# Nanobody designs against Caenorhabditis NatE

The starting design is a 125-residue nanobody (VHH) that sets all three CDR loops against its target, the Caenorhabditis N-terminal methionine N(alpha)-acetyltransferase NatE. All structures and binding outcomes here come from computer prediction, and none is measured experimentally.

Target sequence: MFADLTQIDDFNIGKVKTLNQGIFPVSYSPTFYQECMDNDLCQTIIQHGEAVAIVCLKPEIVGCAKVMYVRSLGVSPLLRESGIGSRLLHFVEMKTREYKLDKIMLHVQVSNQIAIDFYQRRGFVLVETVKNYYRRCLPADAHLMIRRLQ

Starting nanobody: QVQLQESGGGLVQAGGSLRLSCAASGRTFGLDAMGWFRQAPGKEREFVAAIGLFGGTTKYVDSVKGRFTISRDNSKNTVYLEMNSLKPEDTAVYYCGAMRHGYYDDTSEEGYDYWGQGTQVTVSS

Co-folded model of the target and the binder:
Amino acid sequence: MFADLTQIDDFNIGKVKTLNQGIFPVSYSPTFYQECMDNDLCQTIIQHGEAVAIVCLKPEIVGCAKVMYVRSLGVSPLLRESGIGSRLLHFVEMKTREYKLDKIMLHVQVSNQIAIDFYQRRGFVLVETVKNYYRRCLPADAHLMIRRLQ
Amino acid sequence: QVQLQESGGGLVQAGGSLRLSCAASGRTFGLDAMGWFRQAPGKEREFVAAIGLFGGTTKYVDSVKGRFTISRDNSKNTVYLEMNSLKPEDTAVYYCGAMRHGYYDDTSEEGYDYWGQGTQVTVSS
């Protein structure tokens, strides 16, 4: 039985940084982490003293566009296929509805077939490939993926 | 793509105030930190101020601390720079920048993916 989602705080942020260094191709900046602390749009799961999951969101309402942007979503490789990813997406869906937004958007590195498959099975569609999206890793391209809430 | 449009520059006497605005439009989804840089004639572009996505983290170059205030309104995708107690050495073209994601140092210009065309600020003595 996995622990519940919790906010990122002074006590767990170091564990979150350790997780992210192991699962994302580029390290997040200190400003990113500071902006994630004590924030109900940014959550982690701590299991047996380690961070095993992260999700960070940005609501965006620009004119007619009502979008929840997924800034970060990741699960420890040791716990893939355990249902944690689906729990993170459920949180995203709940927040998207809470903010009265109708779409979820994210970028994923073009080589990350595991993540692409995960999102496609859950109703995301690829709408664009953005060249040179990442500057410090290869491949540099990202897929923009969107899911509409029904 | 993202377009950044600065406004609010102009000519002002030393000791005066200006408020710069930078509105982001286009494919603004996923934008993160935003900032202001400036370039005086014959000099390289230098960092002025940066603000994190939710406005809880602000940074300033030492020469403007206490005089300049950066803020943002995410409902308008706009960042502001309130400039008070202006000095002739603040004279420059001010550029707004925006980052695609939170991977890079927000005080370094190399981390910014989008730039405005700039707005001239001239402070006369």

Numbering runs sequentially along each chain, with no antibody scheme. CDR1 lies near target Lys58 and Glu60 and forms salt bridges to target Arg71 and Glu128. CDR2 gathers around the helix carrying target Thr31 and Glu35. CDR3 spans the target loops at Val26 to Ser29 and Tyr133 to Arg136. Each design mutates the reference, the best nanobody so far, and is compared with it.

Design 1. Arg27Gly, Gly52Ala and Tyr103Leu give a large predicted loss. In the reference, Arg27 in CDR1 pairs with target Glu128, Gly52 in CDR2 grazes the helix, and Tyr103 in CDR3 rests on target Val26, Tyr28 and Tyr134. The mutant has no reliable modelled placement, so its contacts cannot be read. Removing a charge pair and an aromatic ring together is a plausible cause.

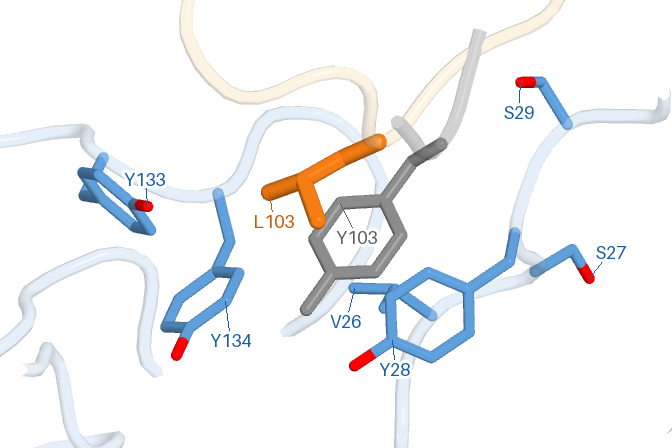
Tyr103Leu near target Val26, Tyr28 and Tyr134, with the old side chain gray, the new one orange and target residues blue. These views use one predicted model apiece and draw its polar contacts as dashes; the text counts only contacts that most of the models share.

Design 2. With Gly52Ser, Gly55Leu and Gly102Leu, predicted binding is improved. In CDR2, Ser52 gains a hydrogen bond to target Glu35, and Leu55 packs against that glutamate in place of glycine's backbone bond. In CDR3, Leu102 keeps the backbone bonds to target Ser29 and adds packing on target Thr31 and Phe32. The new side chains probably fill space that glycine leaves empty, though their shares cannot be separated. This becomes the reference.

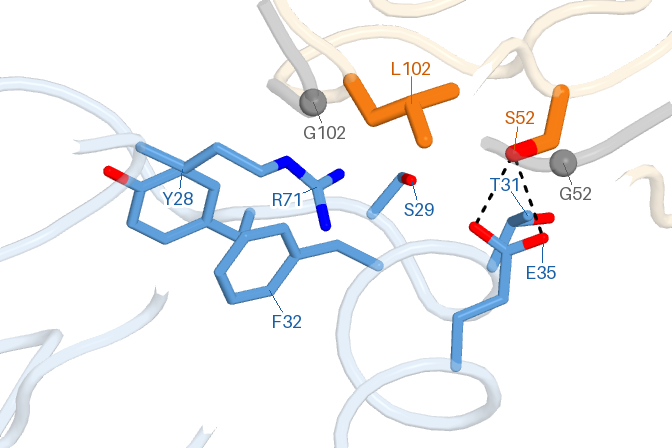
Gly102Leu and Gly52Ser beside target Ser29, Thr31, Phe32 and Glu35.

Design 3. Thr28Ala, Gly30Ser, Arg100Trp and Leu102Ile rank lower. In CDR1, Ala28 loses a faint contact with target Glu60, and Ser30 lacks glycine's backbone bond to it. Trp100 in CDR3 packs on target Val130 and Tyr133 but gives up arginine's hydrogen bonds to the target backbone. Ile102 makes the same contacts as leucine. The lost hydrogen bonds may outweigh the added packing.

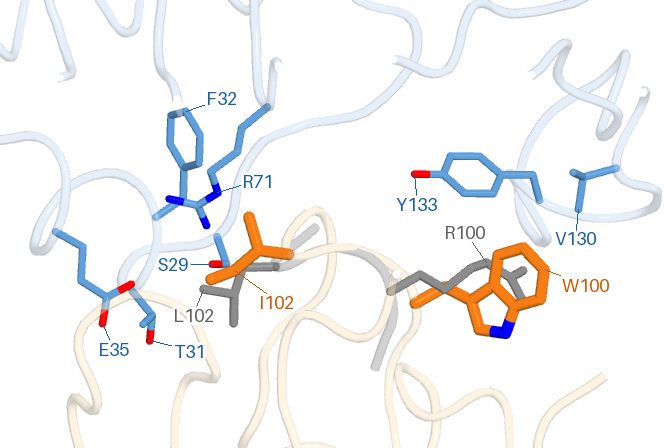
Leu102Ile and Arg100Trp with target Thr31, Phe32, Val130 and Tyr133.

Design 4. Thr57Leu alone is a better predicted binder. Thr57 in CDR2 hydrogen-bonds to target Glu35, whereas leucine packs against target Gln34 and Glu35, and nearby Phe54 regains a backbone bond to that glutamate. Polar residues have nonpolar carbons too, and covering them here appears to be worth more than threonine's bonds. Leu57 joins the reference.

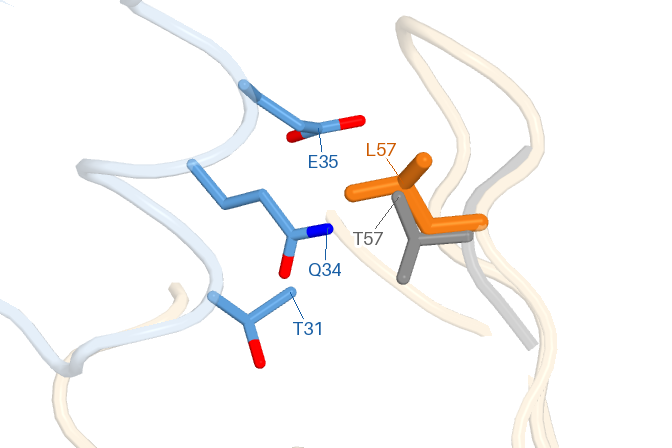
Thr57Leu against target Thr31, Gln34 and Glu35.

Design 5. Asp32Ala is expected to hurt. Asp32 in CDR1 forms salt bridges with target Lys58 and Arg71, while alanine makes no lasting contact, and neighboring Leu31 loses its backbone bond to that lysine. As the only mutation, it suggests that this basic patch needs an acidic partner.

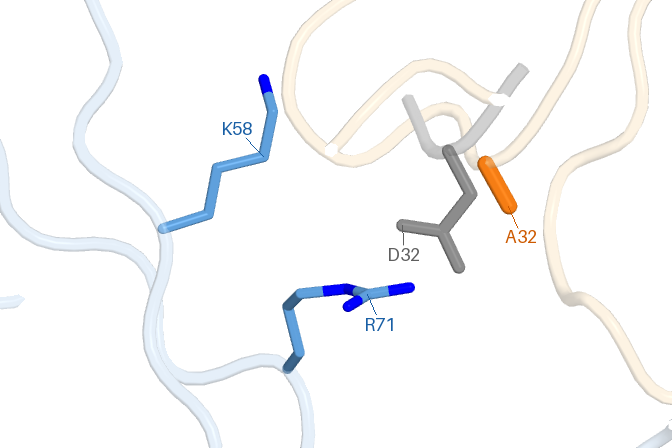
Asp32Ala facing target Lys58 and Arg71.

Design 6. Phe29Tyr and Leu102Tyr bring a predicted gain. The CDR1 ring at 29 stays on target Val62 and Met105, trading target Glu60 and Val67 for His107 and Leu144. Tyr102 reproduces leucine's contacts, so that site evidently has room for a ring. The contacts do not show which mutation helps, and both are carried forward.

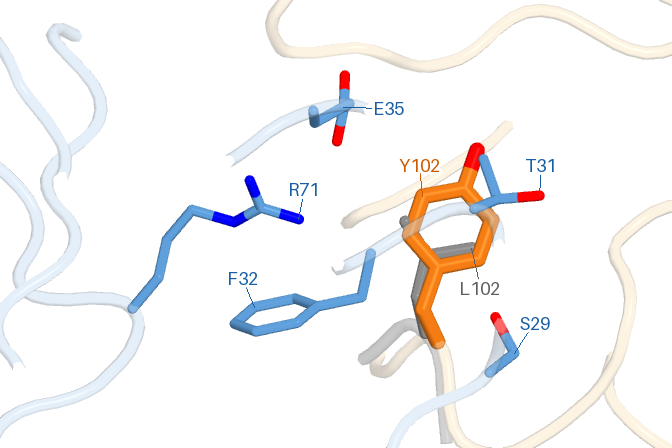
Leu102Tyr over target Ser29, Thr31 and Phe32.

Design 7. Leu53Gln, Tyr103Leu, Asp106Ser and Asp113Ser make a much poorer predicted binder. Position 53 in CDR2 stays peripheral, and Leu103 still meets target Val26 and Tyr28. Further along CDR3, Ser106 loses a weak touch on target Thr31, and Ser113 cannot keep the salt bridge to target Arg135. That missing charge pair is a likely contributor, as may be the smaller surface of leucine at 103.

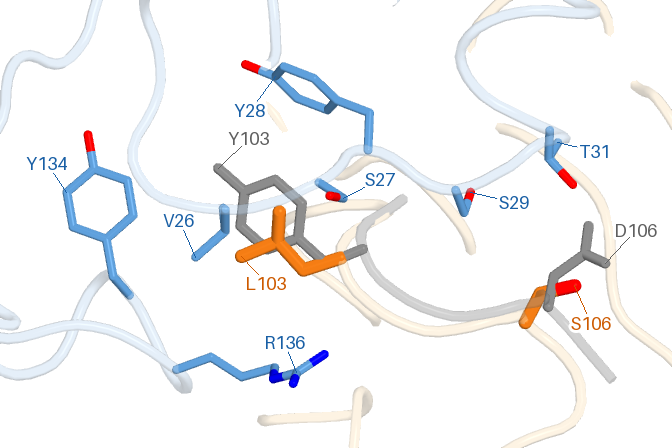
Tyr103Leu and Asp106Ser near target Val26, Tyr28 and Thr31.

Design 8. After Tyr29Phe and Leu31Asn, predicted binding is essentially unchanged. Phe29 shifts within the same patch, still covering target Val62 and Met105. Asn31 holds target Lys58 through its backbone, as leucine does, which may explain why the side chain matters little here. The reference stays.

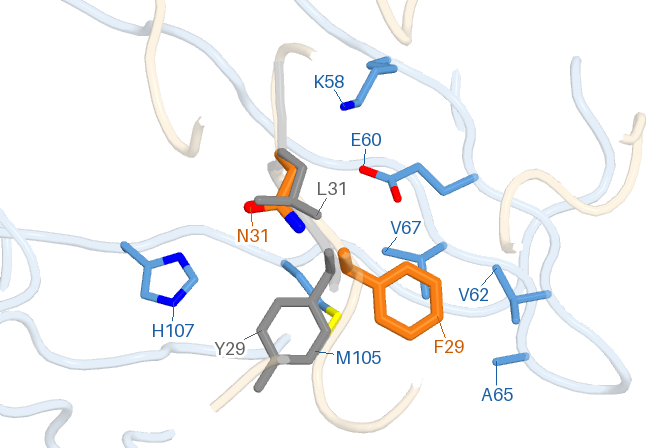
Tyr29Phe and Leu31Asn by target Lys58, Val62 and Met105.

Design 9. Leu31Val, Arg100Leu, Tyr102Leu and Asp106Glu rank higher. Val31, Leu100 and Leu102 preserve their predecessors' contacts, including packing on target Tyr133 from position 100. The longer Glu106 hydrogen-bonds to and packs on target Thr31, which aspartate only brushes, and Asp32 recovers a salt bridge to target Lys58. Better reach at 106 is a reasonable but unisolated explanation. All four mutations enter the reference.

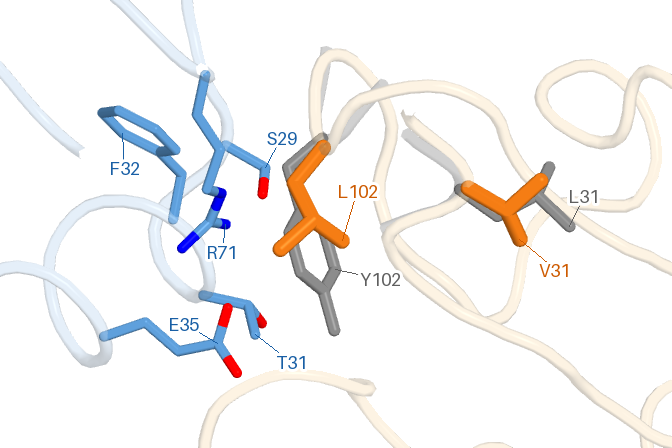
Tyr102Leu and Leu31Val, shown with target Ser29, Thr31, Phe32 and Arg71.

Design 10. Leu102Met, Glu106Asp and Tyr112Lys sharply reduce predicted binding. Met102 and Asp106 retain the earlier contacts, while Lys112 in CDR3 loses tyrosine's slight touch on target Arg135. Framework Asn77 also loses its bond to the backbone of target Ile61. These small changes hardly explain the size of the drop, although a positive charge near that arginine could be unfavorable.

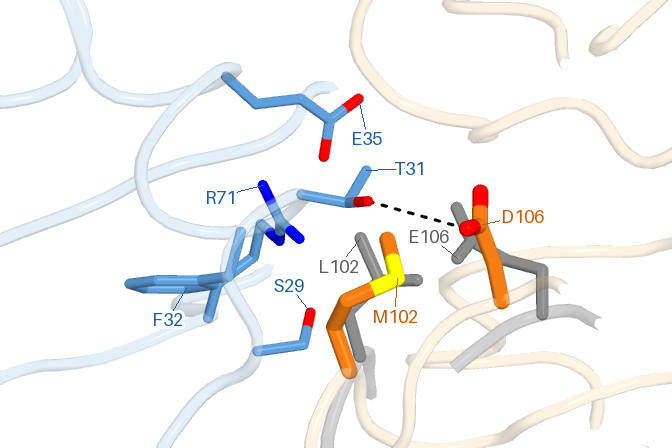
Leu102Met and Glu106Asp around target Ser29, Thr31 and Phe32.

Design 11. Leu57Thr with Leu102Asp ranks far lower. Thr57 exchanges packing on target Gln34 for bonds to target Glu35, undoing the favorable mutation of design 4. Asp102 gains a salt bridge to target Arg71 but loses packing on target Thr31 and part of the bonding to target Ser29. Burying a charge beside target Phe32 may cost more than the bridge returns.

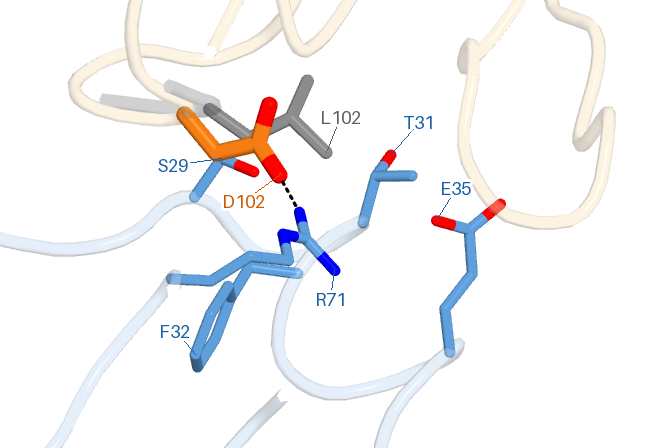
Leu102Asp among target Ser29, Phe32 and Arg71.

Design 12. Gly56Arg and Asp105Glu produce a predicted loss. Arg56 in CDR2, like glycine, only skims target Glu35 and forms no salt bridge. Glu105 in CDR3 moves from the edge of target Ser29 onto target Pro30. Elsewhere, Tyr29 leaves target Tyr69 and Asn77 loses its hydrogen bond. The mutated residues' own contacts do not account for the result.

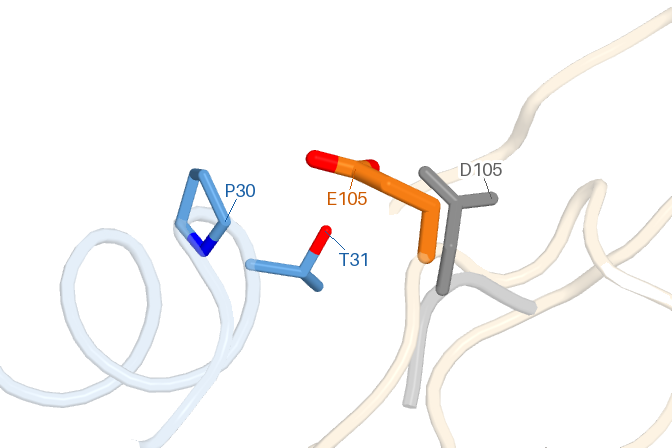
Asp105Glu next to target Pro30 and Thr31.

Design 13. Tyr103Thr and Gly111Glu yield a poorer predicted binder. Thr103 touches target Val26 and Ser27 but no longer packs on target Tyr28. Glu111 in CDR3 swaps glycine's backbone bond to target Arg135 for a salt bridge with target Arg136. An exposed charge pair may be weak compensation for the aromatic packing and backbone bond.

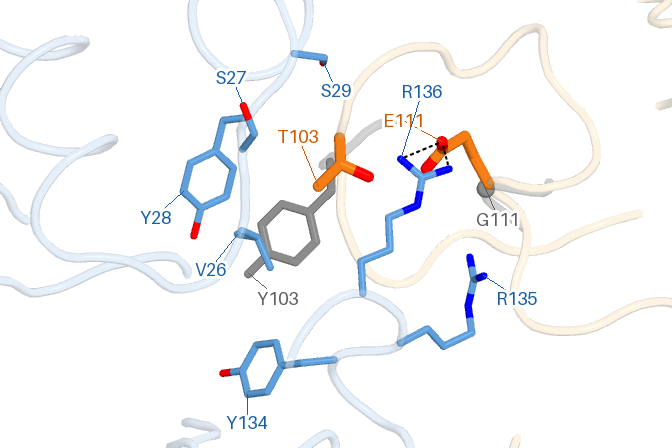
Tyr103Thr and Gly111Glu with target Val26, Tyr28, Arg135 and Arg136.

Design 14. With Gly30Pro, Val31Ile and Leu53Tyr, predicted binding is reduced. Pro30 packs on target Glu60, Val62 and Tyr69 but loses the backbone bond to that glutamate. Ile31 keeps its bond to target Lys58, and Tyr53 remains marginal. Arg27 switches from target Glu128 to target Glu60, suggesting that rigid proline reshapes CDR1.

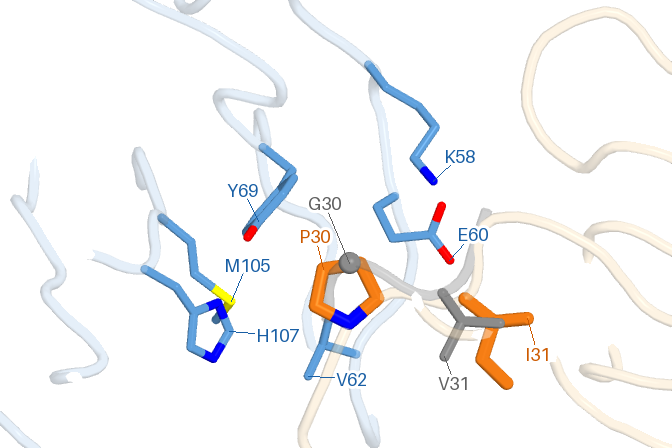
Gly30Pro and Val31Ile near target Lys58, Glu60, Val62 and Tyr69.

Design 15. Tyr29Asn and Tyr104Leu rank about level with the reference, which is retained. Asn29 covers less of the hydrophobic patch but keeps target Tyr69 and Met105 and hydrogen-bonds to target Glu60. Leu104 in CDR3 gives up tyrosine's bond and packing with target Arg136, while the backbone of Glu110 picks up that arginine. The new bonds may offset the losses, and neither ring seems indispensable.

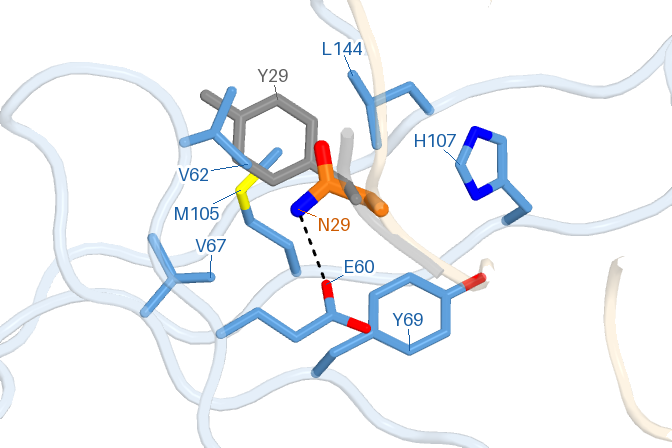
Tyr29Asn beside target Glu60, Tyr69 and Met105.

Design 16. Tyr29Phe, Val31Leu, Ala33Glu and Leu57Gly are expected to hurt greatly. Phe29 stays on its patch, Leu31 loses the backbone bond to target Lys58, and Glu33 in CDR1 scarcely reaches target Thr31. Gly57 abandons target Gln34, and Phe54 loses its bond to target Glu35. Since Phe29 and Leu31 both occur in earlier references, the stripped side chain at 57 and the new charge at 33 are likelier causes.

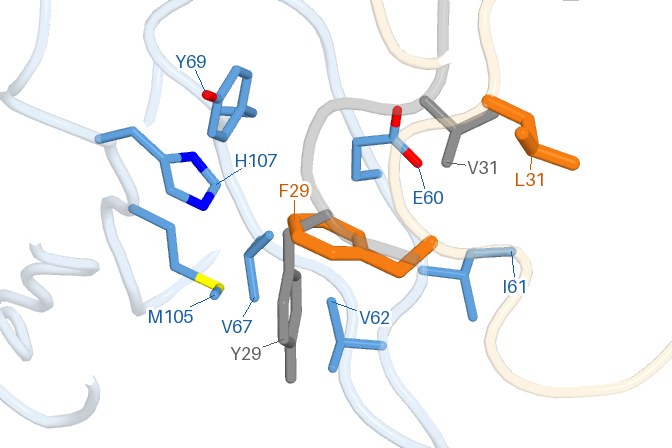
Tyr29Phe and Val31Leu with target Glu60, Val62, Tyr69 and Met105.

Design 17. Tyr29Phe, Leu55Gly and Glu106Asp lead to a large predicted loss. Phe29 still covers target Val62, Met105 and Leu144. Gly55 keeps the backbone bond to target Glu35 without leucine's packing, and Asp106 falls short of bonding to target Thr31. With Phe29 tolerated in design 8, a looser hold on the helix is the more probable explanation.

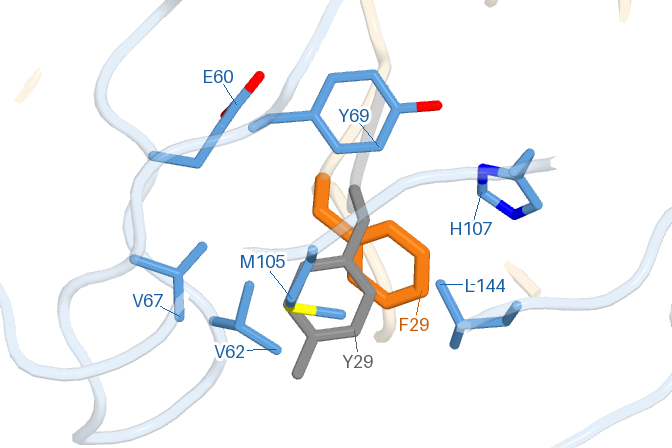
Tyr29Phe against target Val62, Met105 and Leu144.

Design 9 is the best overall, ranking far above the start with a confidently predicted interface. It carries Phe29Tyr, Leu31Val, Gly52Ser, Gly55Leu, Thr57Leu, Arg100Leu, Gly102Leu and Asp106Glu.

Final nanobody: QVQLQESGGGLVQAGGSLRLSCAASGRTYGVDAMGWFRQAPGKEREFVAAISLFLGLTKYVDSVKGRFTISRDNSKNTVYLEMNSLKPEDTAVYYCGAMLHLYYDETSEEGYDYWGQGTQVTVSS

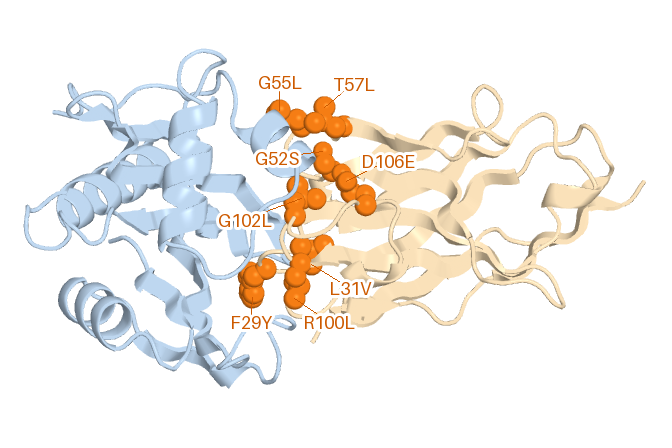
The whole final complex, with the target pale blue, the nanobody pale orange and side chains that differ from the start as orange spheres.

The predictions favor a binder that closely covers the helix from target Thr31 to Glu35. Leucine at 57 has the most direct support. Ser52, Leu55, Glu106 and a leucine or tyrosine at 102 are favored as parts of combinations, with the backbone at 102 bonded to target Ser29. Binder Asp32 should stay opposite target Lys58 and Arg71. The models also lean toward keeping Arg27 for target Glu128, Asp113 for target Arg135, a flexible Gly30, and the Tyr103 ring on target Val26 and Tyr28. Positions 29, 31 and 104 appear more tolerant.

The predictions disfavor shrinking the side chains that cover the helix, removing established charge pairs, and trading packing or backbone bonds for a new salt bridge, as at 102 and 111. Apart from positions 32 and 57, these preferences are inferred from mutations made together.